# A nanobody against RNA polymerase subunit Rpo11

The binder covers a patch of Rpo11, a DNA-directed RNA polymerase subunit from Thermoplasmata, where a helix lies beside beta strands. The helix mixes aliphatic side chains with charged ones, while the strands offer both hydrophobic side chains and backbone groups for hydrogen bonding.

Target sequence: MEIRKIKSTSNQLELEITGEDETLLNPITRVLLRYDDVEYASIIVDHPTSDKRRLYIRMKKGSSRDPITALEEAIKEARGELEDFREQFQKNKTA

Starting nanobody: DVQLQASGGGSVQAGGSLRLSCVASQNVSRFISLGWYRQVPGSQRERVALILGNFAAYAGSVEGRFTISRDNAKNSIYLQMNNLKPEDSAVYYCRALDPYEYWGQGTQVTVSS

This is the structural model for those sequences.
């Protein structure tokens, strides 16, 4: 996974992400959108056949967190969602 | 389990340079985020620099003076600190995120004027 900065300000972060770990990006975005201090977060696909994705994060005005901090907290919380999904899948197995 | 061992701290005069090292017990390429934080007594830890994938970001107070880097073959990350100032004096901690969070024990940096 390669990450290139497109934009980084006190309240905005835009990253270009190249690679096969798109499945991690969707849970991270869902977590970010649940935060009270996040105004907007999305994954943008400029070209459907491309392996590049853009991750955009905008913090609300007056937020005490910058978007990099919010992203790191979302990564930590997204792991919990993956573990919960894994547990539910394990309970439904017949093996 | 991940263990992080930070080293390279010391005393230096203002304007000097130091290079911090952090060796991981696991392959550093597995971590989503790798970084350096610092703390002075009585304050919260603050982020100094991080690597998120191939993207590096810095606190404004150190940008242009500090450089974070990674050596996957040595399972290490580094912080090159140039043009050091007395306000850079702190205990420096390395941190890895996988979505679990791991911290090193810290290494003291003291910059005298």
């Amino acid at each position: 996974m390669e990450i290139r900065k497109i934009k980084s300000t006190s309240n905005q972060l835009e990253l270009e992400i190249t690679g096969e770990d798109e499945t991690l990006l969707n849970p991270i975005t869902r977590v970010l959108l649940r935060y009270d201090d996040v105004e907007y977060a999305s994954i943008i696909v400029d070209h459907p056949t491309s392996d590049k994705r853009r991750l955009y994060i905008r913090m609300k005005k007056g937020s005490s967190r910058d978007p990099i901090t919010a992203l790191e907290e979302a990564i930590k919380e997204a792991r919990g969602e993956l573990e919960d999904f894994r547990e539910q899948f394990q309970k439904n197995k017949t093996a | 389990d991940v263990q992080l061992q930070a080293s390279g701290g010391g005393s230096v005069q203002a304007g000097g340079s130091l290079r911090l090292s952090c060796v991981a017990s696991q392959n550093v390429s597995r971590f989503i985020s790798l970084g350096w934080y610092r703390q002075v007594p009585g304050s919260q830890r603050e982020r100094v620099a991080l690597i998120l994938g191939n993207f590096a970001a810095y606190a404004g107070s150190v940008e242009g003076r500090f450089t974070i880097s990674r050596d996957n073959a040595k399972n290490s990350i580094y912080l090159q600190m140039n043009n050091l100032k007395p306000e850079d004096s702190a205990v420096y901690y390395c941190r890895a995120l996988d979505p679990y969070e791991y911290w090193g024990q810290g290494t003291q940096v003291t910059v005298s004027s």

Every structure here, and every gain, loss or tie, is computed rather than measured. Residues are numbered sequentially along each chain, not by an antibody scheme.

At the start, the binder's S33, Y37, R47 and R95 make polar contacts with E72 on the target helix. Binder I32, L97 and P99 rest against target I75, and F55 in CDR2 lies across the strand residues I3, K5 and L15. Each variant is built on the best design so far, called the incumbent, and compared with it.

## The loops across helix and strands

G53S/P99K, in CDR2 and CDR3, is predicted to strengthen binding. Glycine only grazes target I3, whereas serine packs against it and hydrogen-bonds to the backbone of M1. Lysine gives up proline's contacts with target I75 and R79, but binder I32 extends its packing to K76 and R79. Either change could be responsible, and both enter the incumbent.

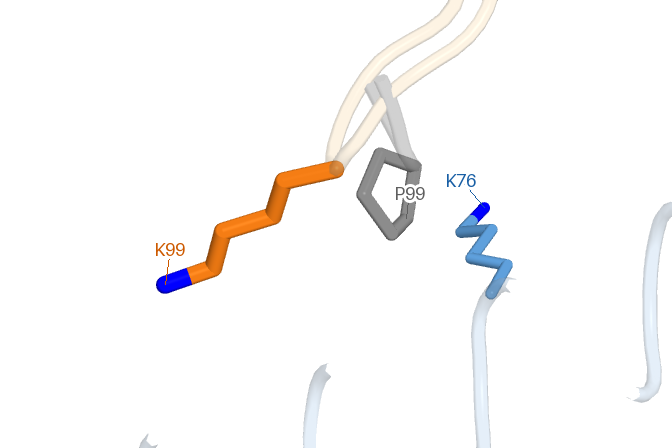
P99K near target K76, with the old binder overlaid on the new pose; in close-ups the old side chain is gray, the new one orange and the target blue. Throughout, dashed lines are the polar contacts of just the one model drawn; the discussion ignores those that don't recur across predictions.

Once S33H/F55L is introduced, the nanobody is predicted to bind far more weakly, and no reliable pose emerges. Binder S33 hydrogen-bonds to target E72, where a histidine ring may be too bulky. Leucine also offers the strands less surface than phenylalanine, but the two effects cannot be separated.

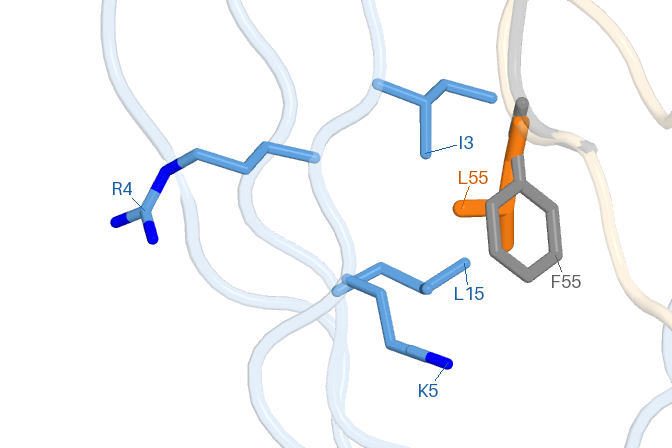
F55L overlaid on the earlier pose, with target I3, R4, K5 and L15.

I32L/A57V is expected to weaken the complex greatly, leaving its arrangement uncertain. Binder I32 fits against target I75, K76 and R79, while A57 just reaches I68. Both replacements are hydrophobic, so shape is the likelier problem: leucine branches at a different carbon, and valine adds bulk.

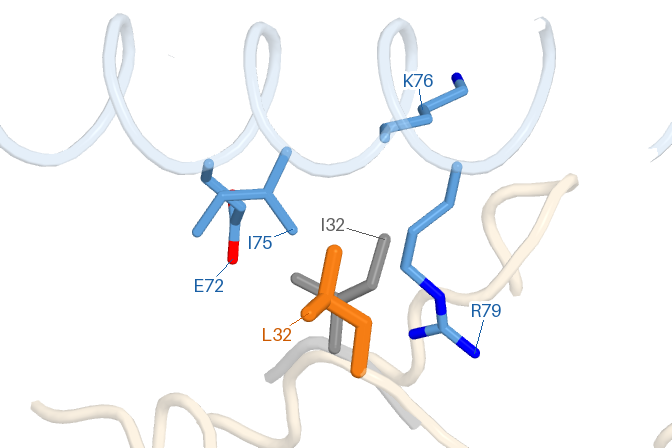
I32L beside target E72, I75, K76 and R79.

S53R/K99S is a probable wash, and the incumbent stays. Arginine loses the hydrogen bond to target M1 but packs against M1 and I3, perhaps compensating. Serine at 99 skims target K76 much as lysine does, which suggests that the positive charge there matters little.

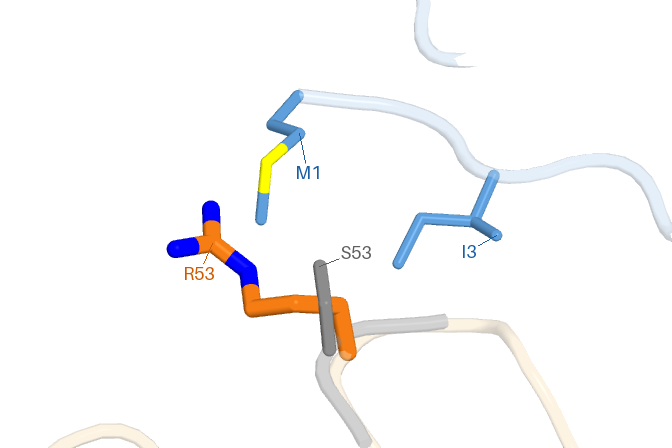
S53R beside target M1 and I3.

## The strand face and binder position 55

The binder bearing F31K/S33T/F55Y/D98L is predicted to hold the target far less well than the incumbent, with no dependable placement. Binder F31 and D98 are peripheral, brushing target R79 and K76. The other changes fall on closer contacts, adding a methyl group beside target E72 and a hydroxyl against the strands, so they are more natural suspects.

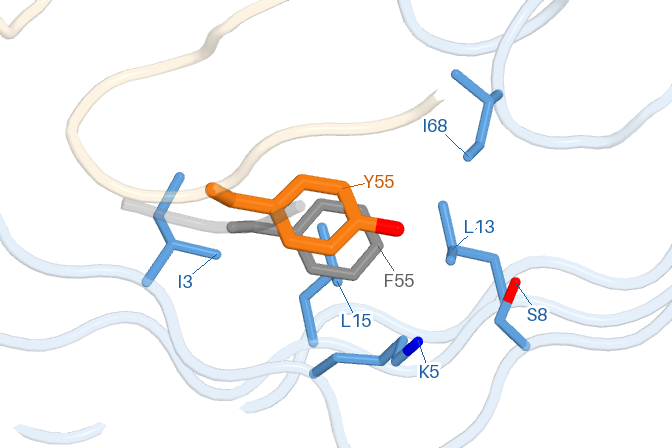
F55Y among target I3, K5, S8, L13, L15 and I68.

N54T/F55V/L97I/K99D, spanning CDR2 and CDR3, sharply weakens predicted binding and yields no trustworthy pose. Binder N54 packs against target E2 and I3 and hydrogen-bonds to the I3 backbone, while L97 leans on E72. Beta-branched residues at 54, 55 and 97 may not reach as far as those they replace.

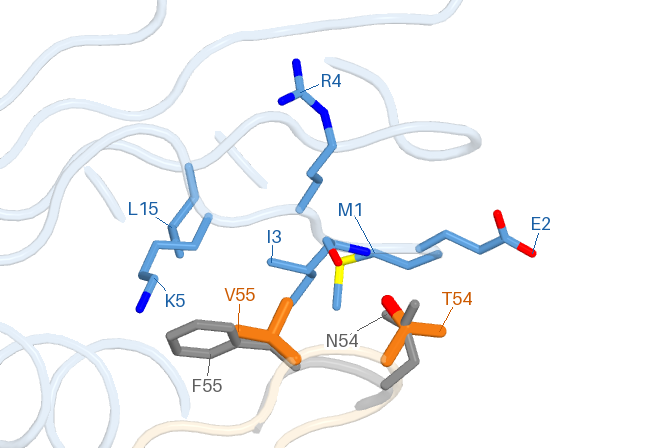
F55V and N54T overlaid on the earlier pose, along target M1 to K5 and L15.

With F55S/K99F, the nanobody becomes a much weaker binder in the prediction, and its position is unresolved. Serine is too small and polar to cover target I3, K5 and L15 as phenylalanine does. A new ring at 99, where lysine hardly meets the target, appears to be no substitute.

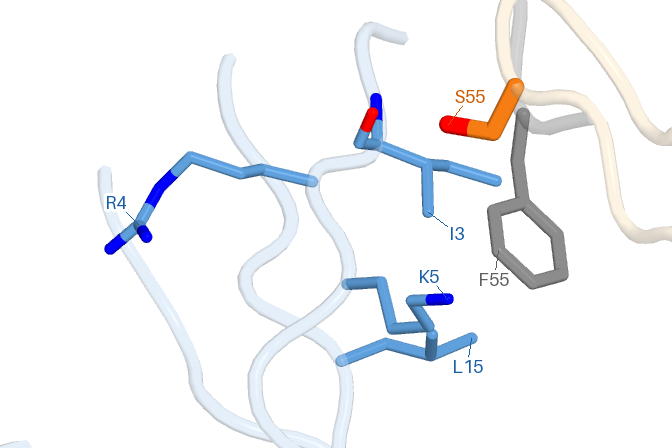
F55S overlaid on the earlier pose, with target I3, R4, K5 and L15.

## CDR1 and the charged helix

R30D/I32A is expected to weaken the complex severely. Aspartate keeps the backbone hydrogen bond from binder position 30 to target R79, a bond that needs no particular side chain. Alanine at 32 still touches R79 but loses I75 and K76. That lost packing is the plainest explanation, although the charge reversal may contribute.

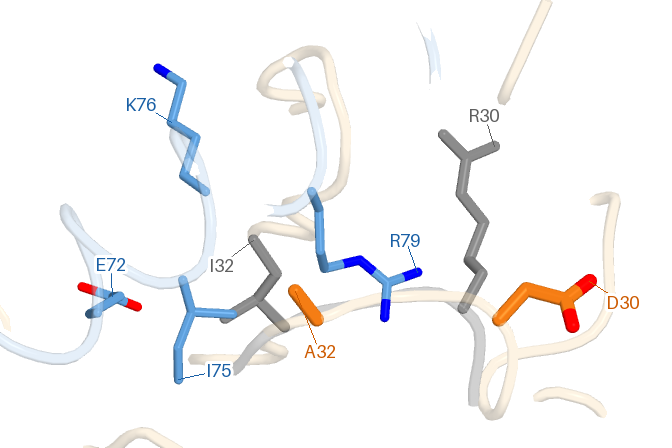
I32A and R30D near target E72, I75, K76 and R79.

R30P/L52S/F55L/L97I is a probable impairment, and a large one, with no convincing complex. Proline constrains the backbone where binder R30 bonds to target R79. Serine removes the hydrophobic side chain that L52 sets against target L71 and I75. With the contacts at 55 and 97 also altered, no single cause stands out.

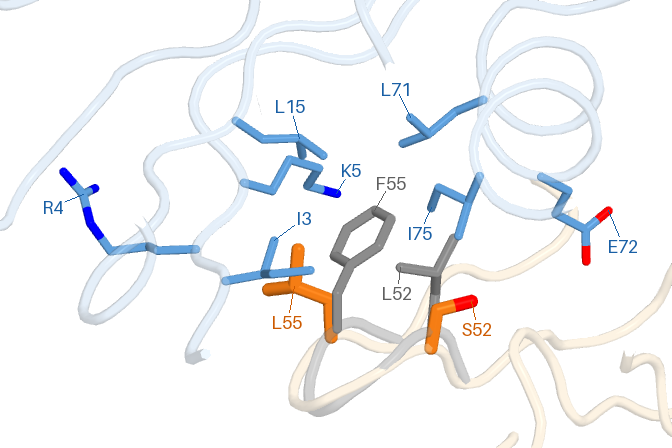
F55L and L52S overlaid on the earlier pose, with target I3, K5, L15, L71 and I75.

The binder carrying F31Y/R95S is predicted to stick far worse than the incumbent and finds no settled pose. Binder F31 only brushes target R79, but R95 forms a salt bridge with E72. Serine has neither the charge nor the length to replace it, making this the likelier cause.

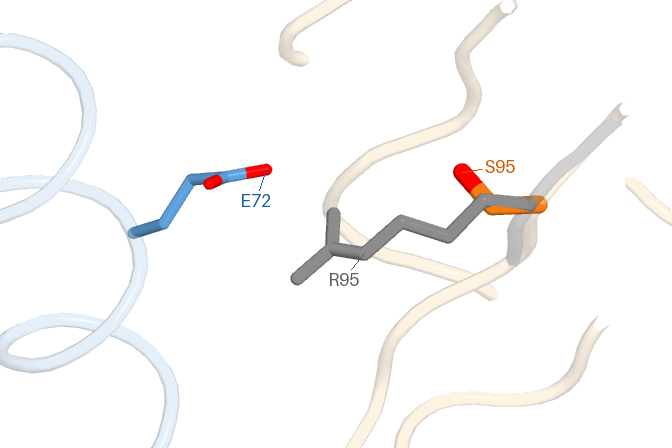
R95S overlaid on the earlier pose, with target E72.

F31L/L34I/A56L/D98S, spread over all three loops, strengthens predicted binding. Binder positions 31 and 98 still just skim target R79 and K76, while 34 and 56 make no lasting contact. Binder L50 even loses its packing on target I68, so the contacts do not explain the gain. All four changes join the incumbent.

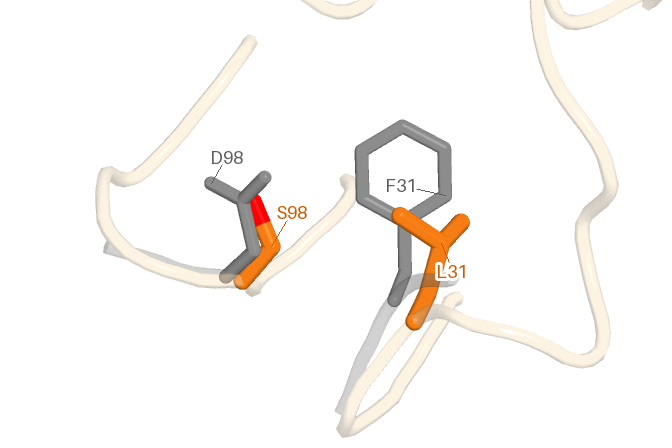
D98S and F31L, with no target residue near enough to be drawn.

## CDR2 and its neighbors, between strands and helix

Once L50I/F55Y/A57T/S98P is introduced, predicted binding is far weaker and the pose is in doubt. In the incumbent, binder L50 packs against target E72, and F55 reaches I68 as well as the strands. Tyrosine and threonine bring hydroxyls toward this largely hydrophobic patch, which may be costly, and proline may distort CDR3.

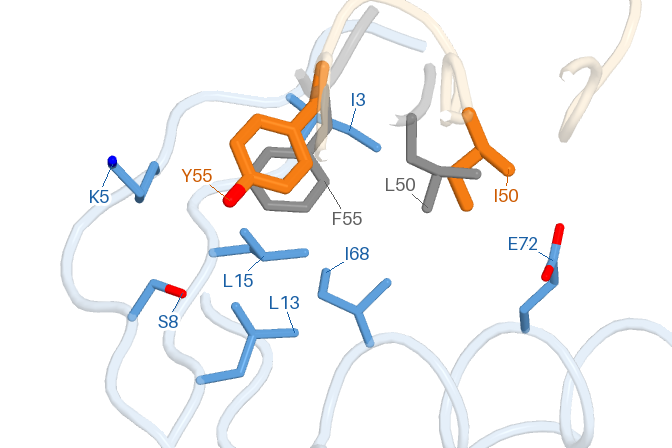
F55Y and L50I among target I3, K5, L13, L15, I68 and E72.

L31K/I32T/L50F/L52I is expected to destabilize the complex greatly, and no pose can be trusted. Threonine makes binder position 32 smaller and more polar against target I75. The changes at 50 and 52 reshape side chains that fit against target E72, L71 and I75. Any of these could spoil the fit along the helix.

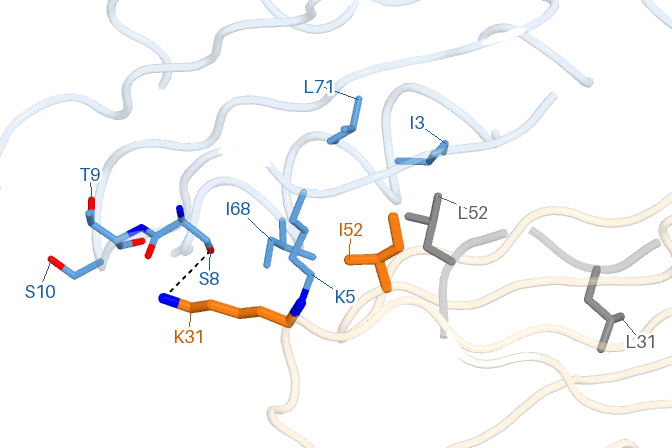
L52I and L31K, with target residues including I3, K5, I68 and L71.

V28I/A57I is a probable impairment. Binder position 28 stays clear of the target, and isoleucine at 57 packs on target I68, which alanine only grazes. However, binder N54 loses its packing on target E2 and its hydrogen bond to the I3 backbone, and S33 no longer packs on E72. The new contact seems to cost more than it earns in this setting.

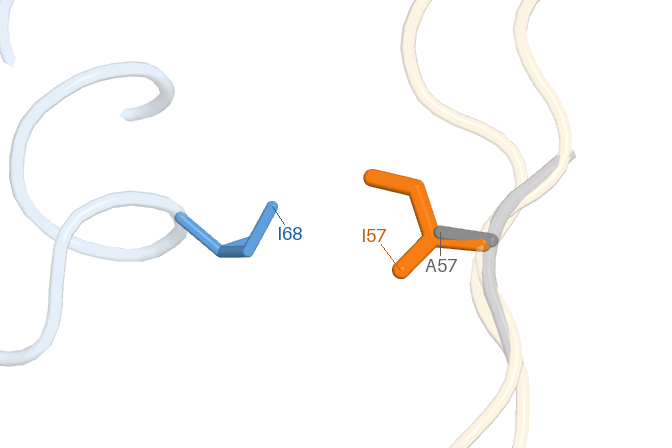
A57I beside target I68, with the old binder overlaid on the new pose.

The binder bearing R30N/S33L/S53A/R95Q is predicted to bind far worse than the incumbent. Leucine at 33 packs on target E72 and I75 but cannot hydrogen-bond, glutamine at 95 forfeits the salt bridge to E72, and alanine at 53 drops the bond to M1. Position 30 loses touch, and binder I32 leaves target I75 and K76. Binder Y37 and R47 pick up E72, apparently without making up the difference.

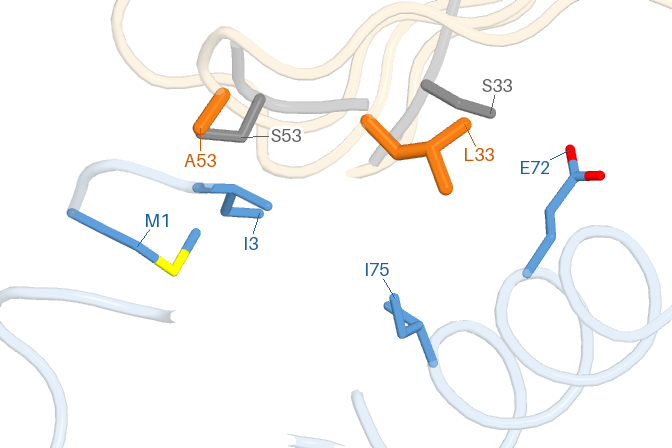
S53A and S33L beside target M1, I3, E72 and I75.

S33R/L52P/S53N/L97F, across the three loops, greatly weakens predicted binding and leaves no credible pose. Arginine might seem a natural partner for target E72, but it takes the place of a small serine, and phenylalanine at 97 adds bulk beside the same glutamate. Crowding is plausible, as is distortion of CDR2 by proline.

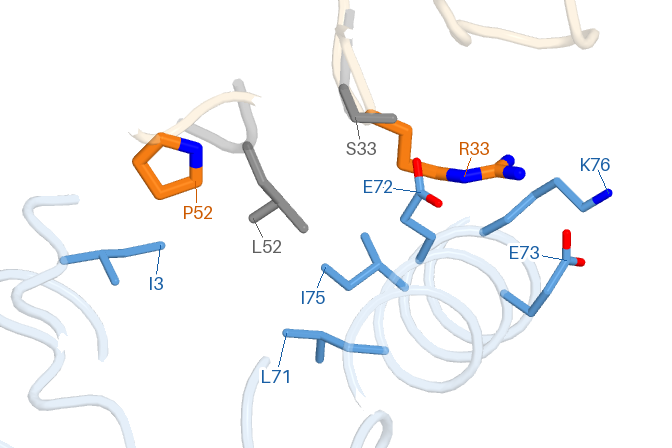
S33R and L52P overlaid on the earlier pose, with target I3, L71, E72, I75 and K76.

With L31Y/A57L, the nanobody is predicted to become a much weaker binder. Tyrosine remains marginal at target R79, while leucine at 57 packs on I68. Meanwhile, binder S53 loses its bond to target M1, N54 its packing on E2, and L50 its packing on E72. Extra bulk at 57 may again be displacing the rest of CDR2.

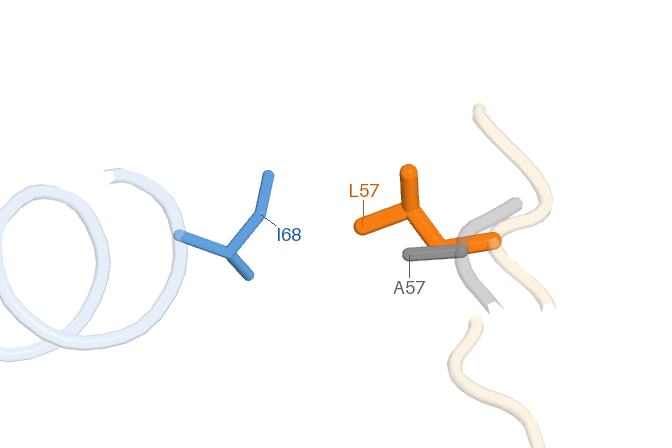
A57L beside target I68.

F55L/A57I is expected to strengthen the complex, and both changes are kept. Leucine at 55 holds target I3 and K5 but releases L15 and I68, and isoleucine at 57 takes over I68. Binder R30 regains its backbone bond to target R79, although I32, L50 and L52 shed some helix packing. Each change has appeared in a poorer variant, so context matters: a smaller residue at 55 may make room for a larger one at 57.

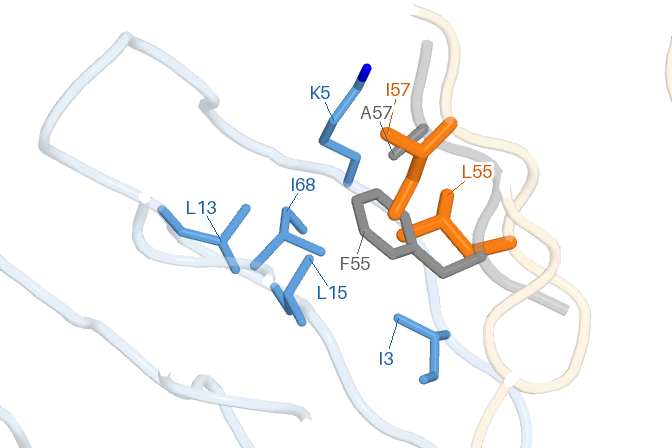
F55L and A57I among target I3, K5, L13, L15 and I68.

## The whole interface

The best design overall carries F31L/L34I/G53S/F55L/A56L/A57I/D98S/P99K. It is predicted to bind far better than the starting nanobody, with a confidently modelled interface.

Final nanobody: DVQLQASGGGSVQAGGSLRLSCVASQNVSRLISIGWYRQVPGSQRERVALILSNLLIYAGSVEGRFTISRDNAKNSIYLQMNNLKPEDSAVYYCRALSKYEYWGQGTQVTVSS

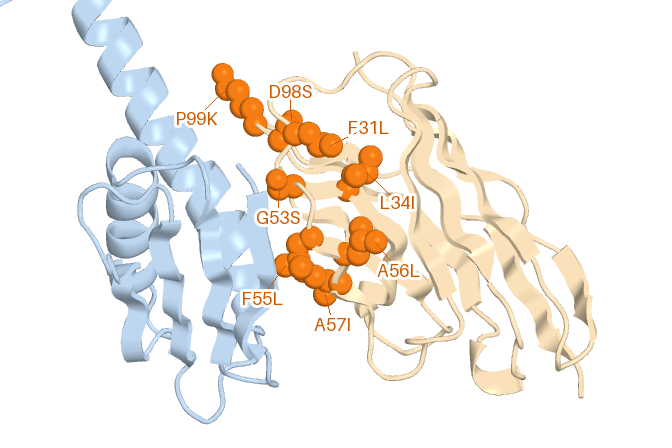
The final complex, target pale blue and binder pale orange, with side chains that differ from the start as orange spheres.

On the helix, the predictions favor a small hydrogen-bonding serine at binder position 33 and an arginine at 95, both directed at target E72, with L97 packed alongside. They favor isoleucine at 32 against target I75 and K76. Binder R30 adds a backbone bond to target R79 and a salt bridge to E83. Framework R47, which is never varied, engages target D66, I68 and T69.

At the strand edge, the favored design uses binder S53 and N54 to hydrogen-bond to the target backbone at M1 and I3, although arginine at 53 appears tolerable. Positions 55 and 57 are best chosen together, with leucine on target I3 and K5 and isoleucine on I68.

The predictions disfavor variants that add bulk at 33, remove the charge at 95, replace the isoleucine at 32, put a polar side chain at 55, or enlarge 57 while 55 remains phenylalanine. Because the changes always come in groups, each of these preferences is an inference.